Substitutions in an antibody Fv modelled against a BolA family regulator

Target, a BolA family transcriptional regulator from Hahellaceae (possibly a single domain): MNLNQLKARQDELQHINIITNEGDIYLVEAAFADHTELLVNDNGSPRTYAGVYHVKESLESLRIPAYKLVFDSPYEEI

Starting Fv, heavy and light variable domains: VH: QVQLVQSGSEVKKPGASVTVSCKASGYTFTYYAIHWVRQAPGQGLEWIGWIDIDDGNTNYGQKFEDRVSMTRETSISTAYMELRSLRSDDTAVYYCLTIPFTTALGLPYWGQGTLVTVSS VL: DIQMTQSPSTLSASVGDRVTITCRASQTVYFFLAWYQQKPGKAPNILIYKARDVRNGVPARFSGGGSGTEFTLTISGLQPDDFATYYCQQLFDLPFTFGQGTKVEIK

Co-folded model of the target and the binder:
């Protein structure tokens, strides 16, 4: 989903997952009751951020219930 | 379950047009783009273009810009690709695909393919 | 466009062999990479997504590795059903480009 779609559905939102593997890029996943959706650019490609601050700045106009930081490790869950 | 069902095979003459349909189910159709890809006999995969289902915006590969149109009908969850001015080297299997960035973080789903044969 | 280059283009192997296919991206695609198996007359079948995550129902002998610009698909203990063509695809930036394919043949 892009930012406009997230804004339209923000009242259904349970939380935002901020996903990083090695801390070099950050992804945003919108969590709903029964599924999650990755935040994408208007062209449909994955939307990336340089850090947690940049994510929160990008979403500051929305009503975000909670943020969770998630490390996506290929060897262990974190 | 995500499913893409394409229209049946077609045989066309050079200079004609073809339209391939792709009916989606099992996800929110307007949230993810539909991509179109083709494969000529014995060849690799060639990306044609994509359509943003929400607003109808399109992006076509430079090779196809003058000959392709991609549309959708959201009320029936169906995307369309029209290829005009067909040539014999447009003979290929045409696929639609979608990448719902859901729990699987970009697991691609493919239609079954539509054979388009262009012959004199 | 992000260019995807597979090696080798053709691979001859015997049943039971360990085979490795490499995919290289012209710029980082992070972990946005998928691996497909395709048999003649069929649509590509997804094996691996997110570079390393094996799709449910795919045999355990298939594994994915790498990130950034260099990725591998490994088949440990090649089976008769595994003789096919394999493609990588980057899913980071449009157009979502493919490698040229690797045909795995019986030696």
């Amino acid at each position: 989903m892009n930012l406009n779609q997230l804004k339209a559905r923000q009242d259904e939102l349970q939380h935002i997952n901020i996903i990083t593997n090695e801390g070099d890029i950050y992804l945003v996943e919108a969590a709903f009751a029964d599924h999650t959706e990755l935040l994408v650019n208007d062209n449909g490609s994955p939307r990336t951020y340089a850090g947690v601050y940049h994510v929160k700045e990008s979403l500051e106009s929305l009503r975000i219930p909670a943020y969770k930081l998630v490390f996506d490790s290929p060897y262990e869950e974190i | 379950q995500v499913q893409l069902v394409q229209s049946g095979s077609e045989v066309k003459k050079p200079g004609a047009s073809v339209t391939v349909s792709c009916k989606a189910s099992g996800y929110t159709f307007t949230y993810y783009a539909i991509h179109w890809v083709r494969q000529a006999p014995g060849q690799g995969l060639e990306w044609i273009g994509w359509i943003d289902i929400d607003d109808g915006n399109t992006n076509y590969g430079q090779k196809f810009e003058d000959r392709v149109s991609m549309t959708r009908e959201t009320s029936i969850s169906t995307a369309y690709m029209e290829l005009r001015s067909l040539r014999s080297d447009d003979t290929a299997v045409y696929y639609c695909l979608t990448i719902p960035f859901t729990t699987a973080l970009g697991l691609p789903y493919w239609g079954q393919g539509t054979l388009v044969t262009v012959s004199s | 466009d992000i260019q995807m280059t597979q090696s080798p283009s053709t691979l001859s192997a015997s049943v039971g062999d360990r085979v490795t296919i490499t995919c290289r991206a012209s710029q980082t695609v992070y972990f946005f990479l998928a691996w497909y198996q395709q048999k003649p007359g069929k649509a590509p079948n997804i094996l691996i997504y997110k570079a390393r995550d094996v799709r449910n129902g795919v045999p355990a002998r298939f594994s994915g590795g790498g990130s950034g610009t260099e990725f591998t698909l490994t088949i440990s203990g090649l089976q008769p059903d595994d003789f096919a063509t394999y493609y990588c695809q980057q899913l980071f930036d449009l157009p979502f480009t493919f490698g040229q394919g690797t045909k795995v043949e019986i030696k």

Numbering is sequential along each chain. Binder residues are labelled heavy or light, and unlabelled residues belong to the target. The site included helical Gln5 and Arg9, the strand from His35 to Leu38, and the following loop through Pro46. All structures, and all effects on binding, were computed rather than measured.

The first design had isoleucine in place of light Tyr30 and light Phe32, and phenylalanine in place of light Arg52. These had rested on Ile25, on Leu27 and Pro46, and on Pro74, respectively. The predicted outcome was a decline in binding. No reliable pose emerged, so the cause was unclear, although lost aromatic packing may have contributed.

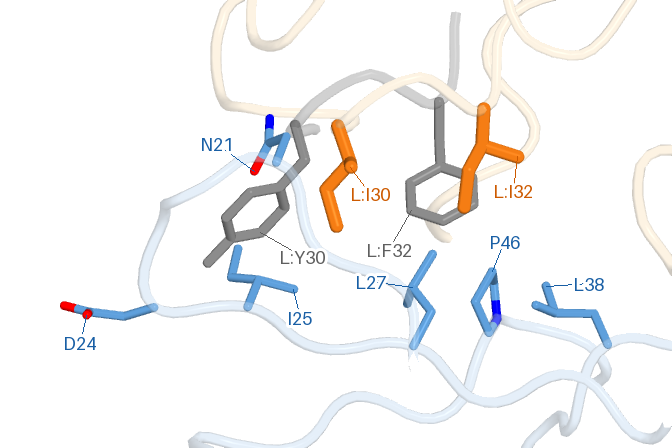
Isoleucine in place of light Tyr30 and Phe32 near target Ile25, Leu27 and Pro46, with old side chains gray, new ones orange and target residues blue. Throughout, dashed lines are the polar contacts of just the one model drawn; the text counts only contacts that most of the models share.

Next came aspartate in place of light Leu94, which had lain against Asn43. Predicted affinity was essentially neither gained nor lost. The aspartate only grazed Asn43, but heavy Ala33 and heavy His35 now met that residue, perhaps compensating. The starting design was kept.

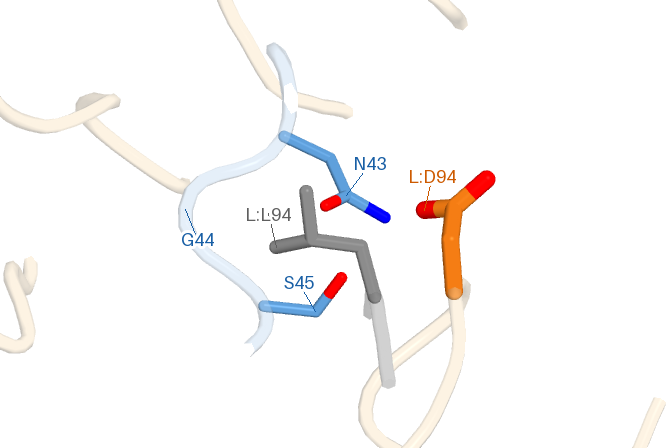
Aspartate in place of light Leu94, with target Asn43, Gly44 and Ser45.

Another design had tyrosine in place of heavy Phe101 and asparagine in place of heavy Thr103. The phenylalanine had contacted Leu38, Val40 and Pro46, while the threonine hardly reached Thr36. The pair was predicted to be favorable for binding and became the running best. Heavy Tyr101 kept the backbone hydrogen bond to Leu38, and heavy Asn103 lay against His35 and bonded to Thr36 through backbone and side chain. Fuller pairing with this strand was the likely benefit, though neither substitution was tested alone.

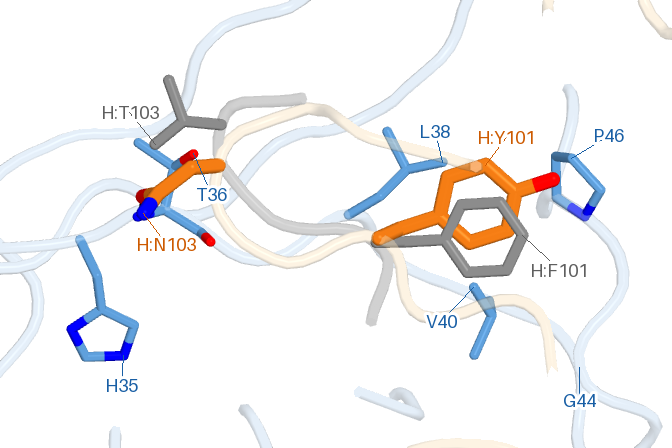
Tyrosine in place of heavy Phe101 and asparagine in place of heavy Thr103, with target His35, Thr36, Leu38 and Val40.

Serine in place of heavy Tyr31 was combined with lysine in place of light Phe31. The tyrosine had covered Met1, Gln5 and Glu37 and hydrogen-bonded to Arg9, and the phenylalanine had touched Asn21. Modelled association was disfavored relative to the running best. Both replacements made only glancing contact, and serine was probably too short to span the tyrosine's patch.

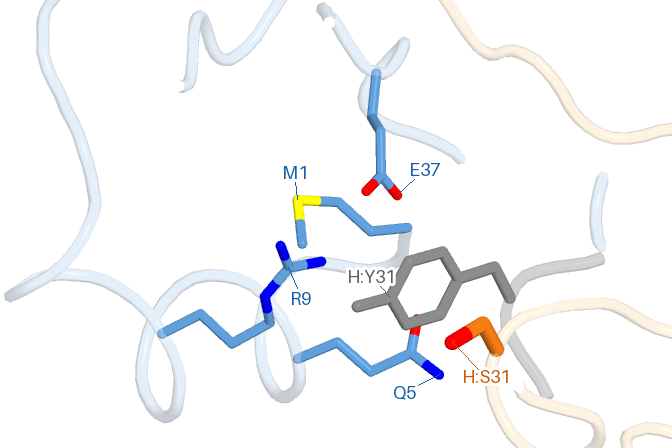
Serine in place of heavy Tyr31, with target Met1, Gln5, Arg9 and Glu37.

Lysine in place of light Phe31 was then joined by histidine in place of heavy Ala104, which had brushed Glu29 and Thr36, and valine in place of light Leu94, beside Asn43. There was reason to expect stronger binding, and all three were carried forward. Heavy His104 hydrogen-bonded to Glu29, light Val94 stayed on Asn43, and light Lys31 touched little. The histidine's longer reach was a plausible, but not isolated, cause.

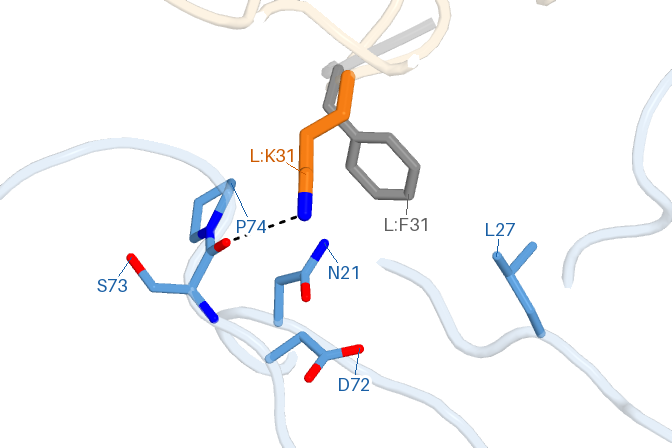
Lysine in place of light Phe31, with target Asn21, Asp72 and Ser73.

The next design had phenylalanine in place of heavy Tyr31, arginine in place of heavy Tyr32 and aspartate in place of heavy Thr102. The first had bonded to Arg9 and the other two to Glu37. Predicted affinity decreased relative to the running best. The pose shifted and those hydrogen bonds disappeared. Phenylalanine lacked the hydroxyl for Arg9, arginine found no stable partner, and aspartate put a like charge against Glu37; any could have contributed.

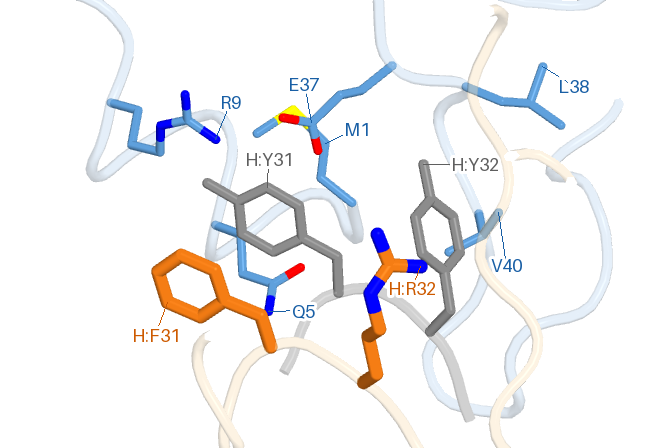
Phenylalanine in place of heavy Tyr31 and arginine in place of heavy Tyr32, with target Gln5, Arg9, Glu37 and Val40.

A single substitution followed: isoleucine in place of heavy Asp52, which had sat against the likewise negative Asp42. The predicted outcome was an improvement, making this the running best. The isoleucine leaned on Asn43, and heavy Trp50 gained a hydrogen bond to that residue's backbone. Relief of charge repulsion probably helped, together with the new packing.

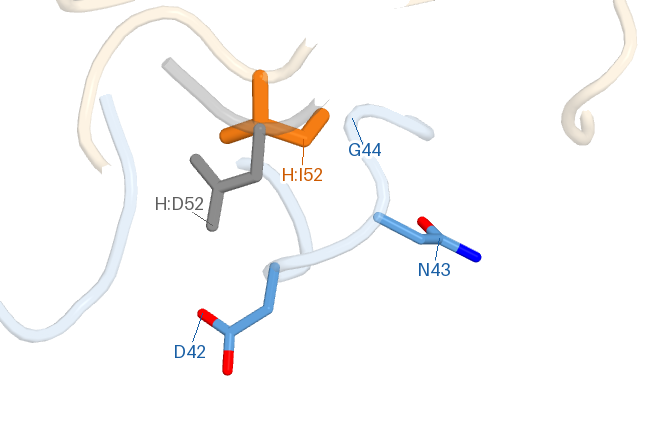
Isoleucine in place of heavy Asp52, with target Asp42, Asn43 and Gly44.

Serine in place of heavy Tyr31, the partner of Arg9, returned with proline in place of heavy Ile53 and lysine in place of light Arg52, neither then in steady contact. Much predicted affinity was lost. The serine barely reached Met1 and Glu37, and heavy Tyr32 and heavy Asp54 lost hydrogen bonds. The proline, though clear of the target, may have distorted its loop.

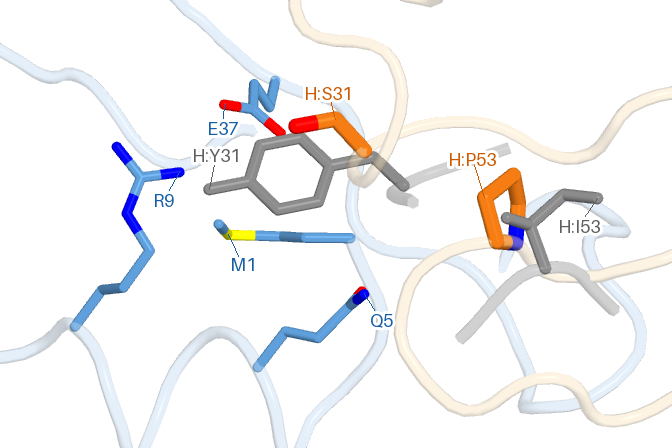
Serine in place of heavy Tyr31 and proline in place of heavy Ile53, with target Met1, Gln5, Arg9 and Glu37.

Serine in place of heavy Tyr31 was also tested alone, removing the ring from Met1, Gln5 and Glu37. It was computed to be unfavorable for binding. New hydrogen bonds to Met1 and Glu37 apparently could not replace the ring's packing and the bond to Arg9, and heavy Tyr32 also lost its hold on Glu37 and Val40.

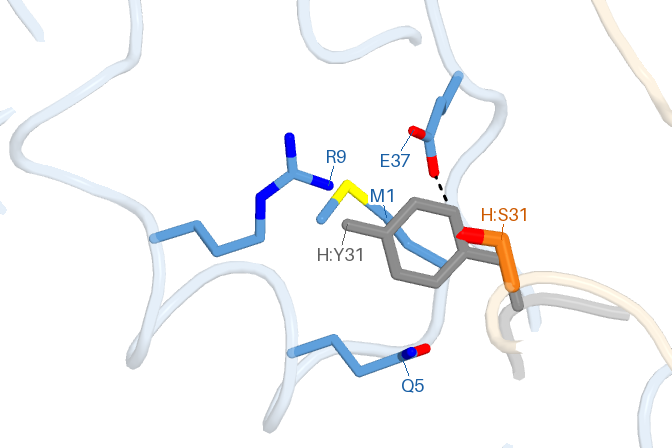
Serine in place of heavy Tyr31, with target Met1, Gln5, Arg9 and Glu37.

The same serine was next paired with asparagine in place of heavy Ile52, which had rested on Asn43, and methionine in place of heavy Gly106, which had no steady contact. Modelled association was strongly disfavored relative to the running best. The pose moved, the asparagine only skimmed Asn2 and Asp42, and the methionine found no partner. Losing packing at both heavy positions 31 and 52 may have compounded the cost.

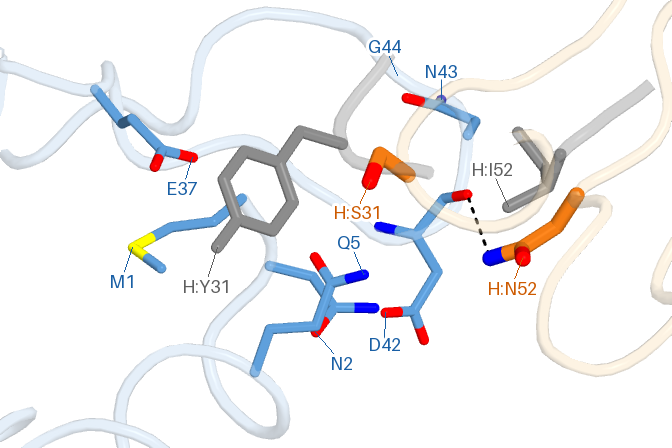
Serine in place of heavy Tyr31 and asparagine in place of heavy Ile52, with target Gln5, Glu37, Asp42 and Asn43.

Another design had isoleucine in place of heavy Tyr101, serine in place of light Lys31 and glutamine in place of light Asp93. The tyrosine had engaged Leu38 and Pro46, the lysine had grazed Asn21, and the aspartate had bonded to Ser45. Binding was expected to be much weaker. In a shifted pose, the isoleucine met Met1 and Val40 instead of Leu38, and neither new light residue held contact. The aromatic ring may have helped keep the strand pairing in register.

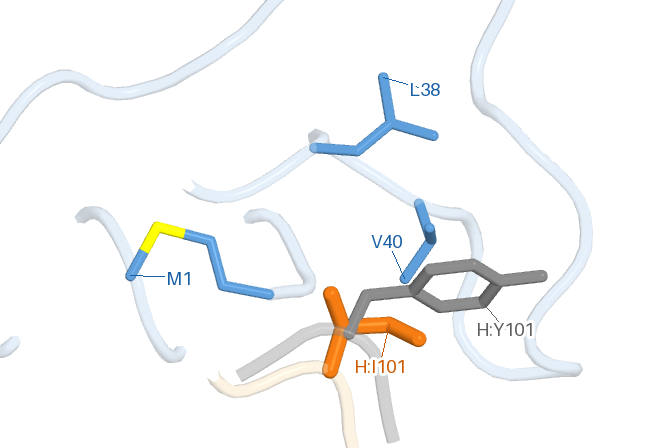
Isoleucine in place of heavy Tyr101, with the old binder laid onto the new pose and target Met1, Leu38 and Val40.

Asparagine in place of heavy Tyr101, on Leu38 and Pro46, came with arginine in place of heavy His104, by now on Ile19, and aspartate in place of light Phe92, at the contact margin. Predicted affinity decreased sharply. No pose was dependable, so contacts could not explain the result, although all three substitutions traded rings for more polar side chains.

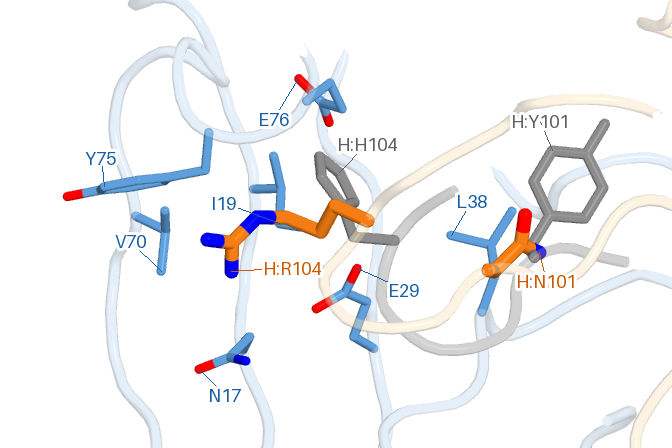
Asparagine in place of heavy Tyr101 and arginine in place of heavy His104, with target Ile19, Glu29 and Leu38.

The following design had leucine in place of heavy His104, on Ile19, threonine in place of light Val94, on Asn43 and Ser45, and lysine in place of light Arg55, which lacked steady contact. The predicted outcome was a decline. Leucine lay against Ile19 and Glu29, and threonine bonded to Asn43 and Ser45. However, heavy Tyr101 lost its backbone bond to Leu38 and light Phe96 left Pro46, which perhaps outweighed the new contacts.

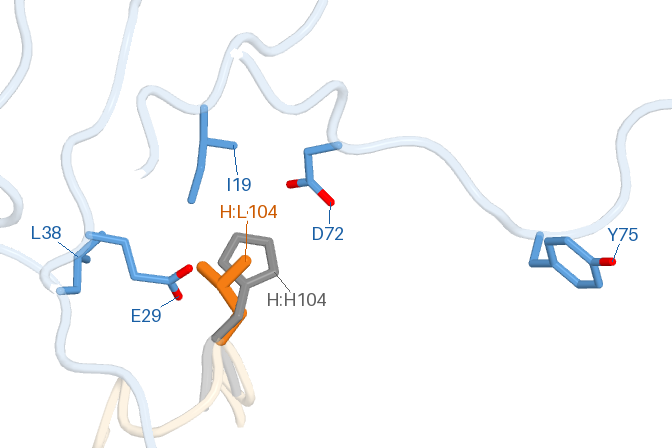
Leucine in place of heavy His104, with target Ile19, Glu29 and Leu38.

Serine in place of heavy Tyr31, over the helix and Glu37, was then combined only with lysine in place of light Arg52, which had no steady partner. Predicted affinity was lost. The pose shifted, and a salt bridge from the lysine to Glu77 did not appear to offset the missing tyrosine. The loss was smaller than when heavy Pro53 was also present, suggesting that the proline had its own cost.

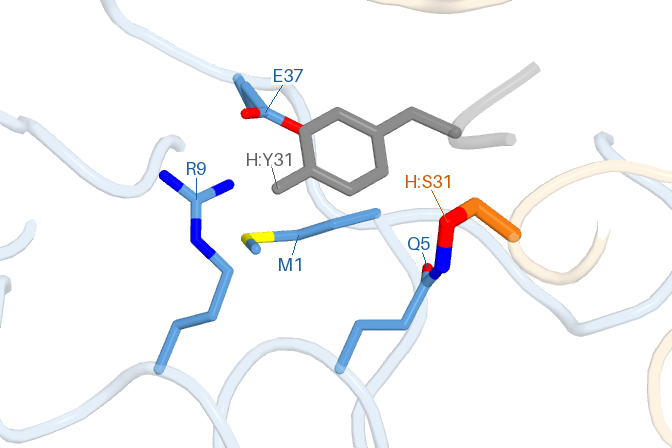
Serine in place of heavy Tyr31, with target Met1, Gln5, Arg9 and Glu37.

Isoleucine in place of heavy Thr102 removed a hydroxyl from a residue hydrogen-bonded to Glu37. The substitution was predicted to be unfavorable. The isoleucine rested on His35 instead. Like the earlier aspartate, it could not donate a side-chain hydrogen bond to the carboxylate, which likely explained the result.

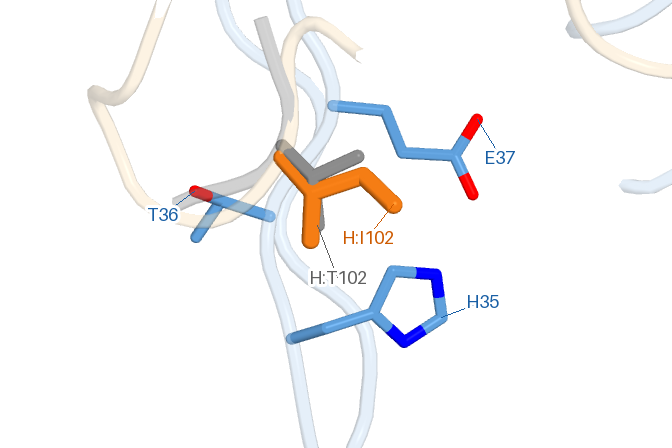
Isoleucine in place of heavy Thr102, with target His35, Thr36 and Glu37.

Lysine in place of heavy Thr102 came with leucine in place of heavy Ile52 and proline in place of light Asp93. The old residues had engaged Glu37, Asn43 and Ser45, respectively. Modelled association was heavily disfavored relative to the running best. Despite its positive charge, the lysine settled on His35 rather than Glu37, while leucine lost steady contact and proline only brushed Ser45. Side-chain length and shape seemed to matter, though the three effects could not be separated.

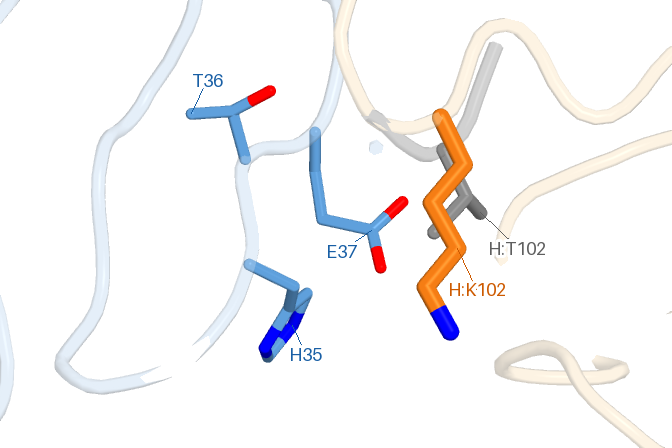
Lysine in place of heavy Thr102, with target His35, Thr36 and Glu37.

A further design had arginine in place of heavy Tyr31, the partner of Arg9, with arginine in place of heavy Leu107 and tyrosine in place of light Arg55, both without steady contacts. There was reason to expect much weaker binding. Heavy Arg31 formed a salt bridge with Glu37 but lay close to Arg9. Repulsion and the lost ring probably contributed, and indirect effects of the other substitutions remained possible.

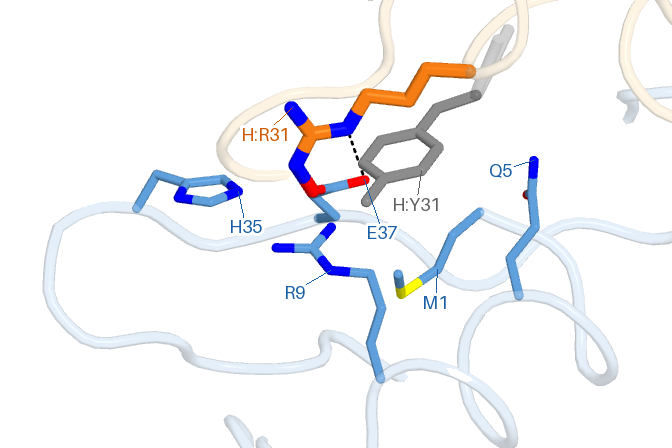
Arginine in place of heavy Tyr31, with target Gln5, Arg9 and Glu37.

Glutamate in place of heavy Asp54 lengthened a side chain that bonded to Asn2 and rested on Gln5. Predicted affinity decreased relative to the running best. The glutamate added a hydrogen bond to Gln5, but bonds from heavy Tyr32 to Leu38 and from light Asp93 and light Val94 to Ser45 were lost. The extra length may have unsettled the wider fit.

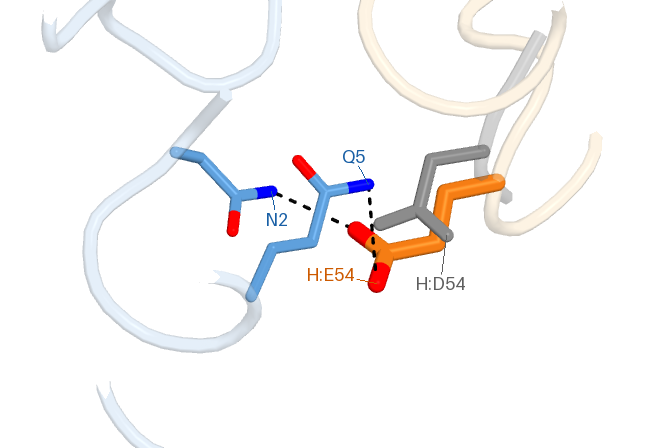
Glutamate in place of heavy Asp54, with target Asn2 and Gln5.

The best design overall carried heavy Ile52, Tyr101, Asn103 and His104, and light Lys31 and Val94. Its interface was modelled with confidence, and it was predicted to bind far better than the starting Fv.

Final sequence: VH: QVQLVQSGSEVKKPGASVTVSCKASGYTFTYYAIHWVRQAPGQGLEWIGWIIIDDGNTNYGQKFEDRVSMTRETSISTAYMELRSLRSDDTAVYYCLTIPYTNHLGLPYWGQGTLVTVSS VL: DIQMTQSPSTLSASVGDRVTITCRASQTVYKFLAWYQQKPGKAPNILIYKARDVRNGVPARFSGGGSGTEFTLTISGLQPDDFATYYCQQLFDVPFTFGQGTKVEIK

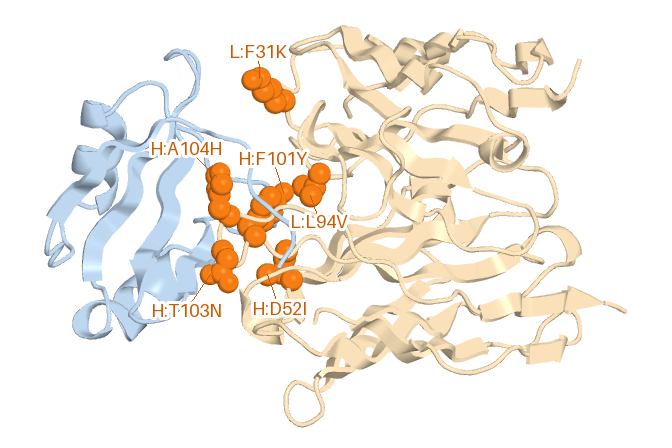
The final complex, with the target pale blue, the binder pale orange and side chains that differ from the start as orange spheres.

The predictions favored a heavy chain that followed the target strand from His35 to Leu38: an aromatic at heavy 101 on Leu38 and Pro46, a short hydrogen-bond donor at heavy 102 for Glu37, and asparagine at heavy 103 for Thr36, with histidine at heavy 104 near Ile19. They favored tyrosine at heavy 31 to cover Gln5 and bond to Arg9, supported by heavy Tyr32 on Glu37 and the short heavy Asp54 on Asn2. Beside Asp42 and Asn43, they preferred uncharged, branched isoleucine at heavy 52. With less direct evidence, they supported keeping light Tyr30 and light Phe32 on Ile25, Leu27 and Pro46, and light Asp93 on Ser45, while light 94 was more tolerant. They argued against like charges beside Asp42, Glu37 or Arg9, against replacing the contacting aromatics with smaller residues, against proline at heavy 53, and against adding a hydrogen bond at the expense of the surrounding fit.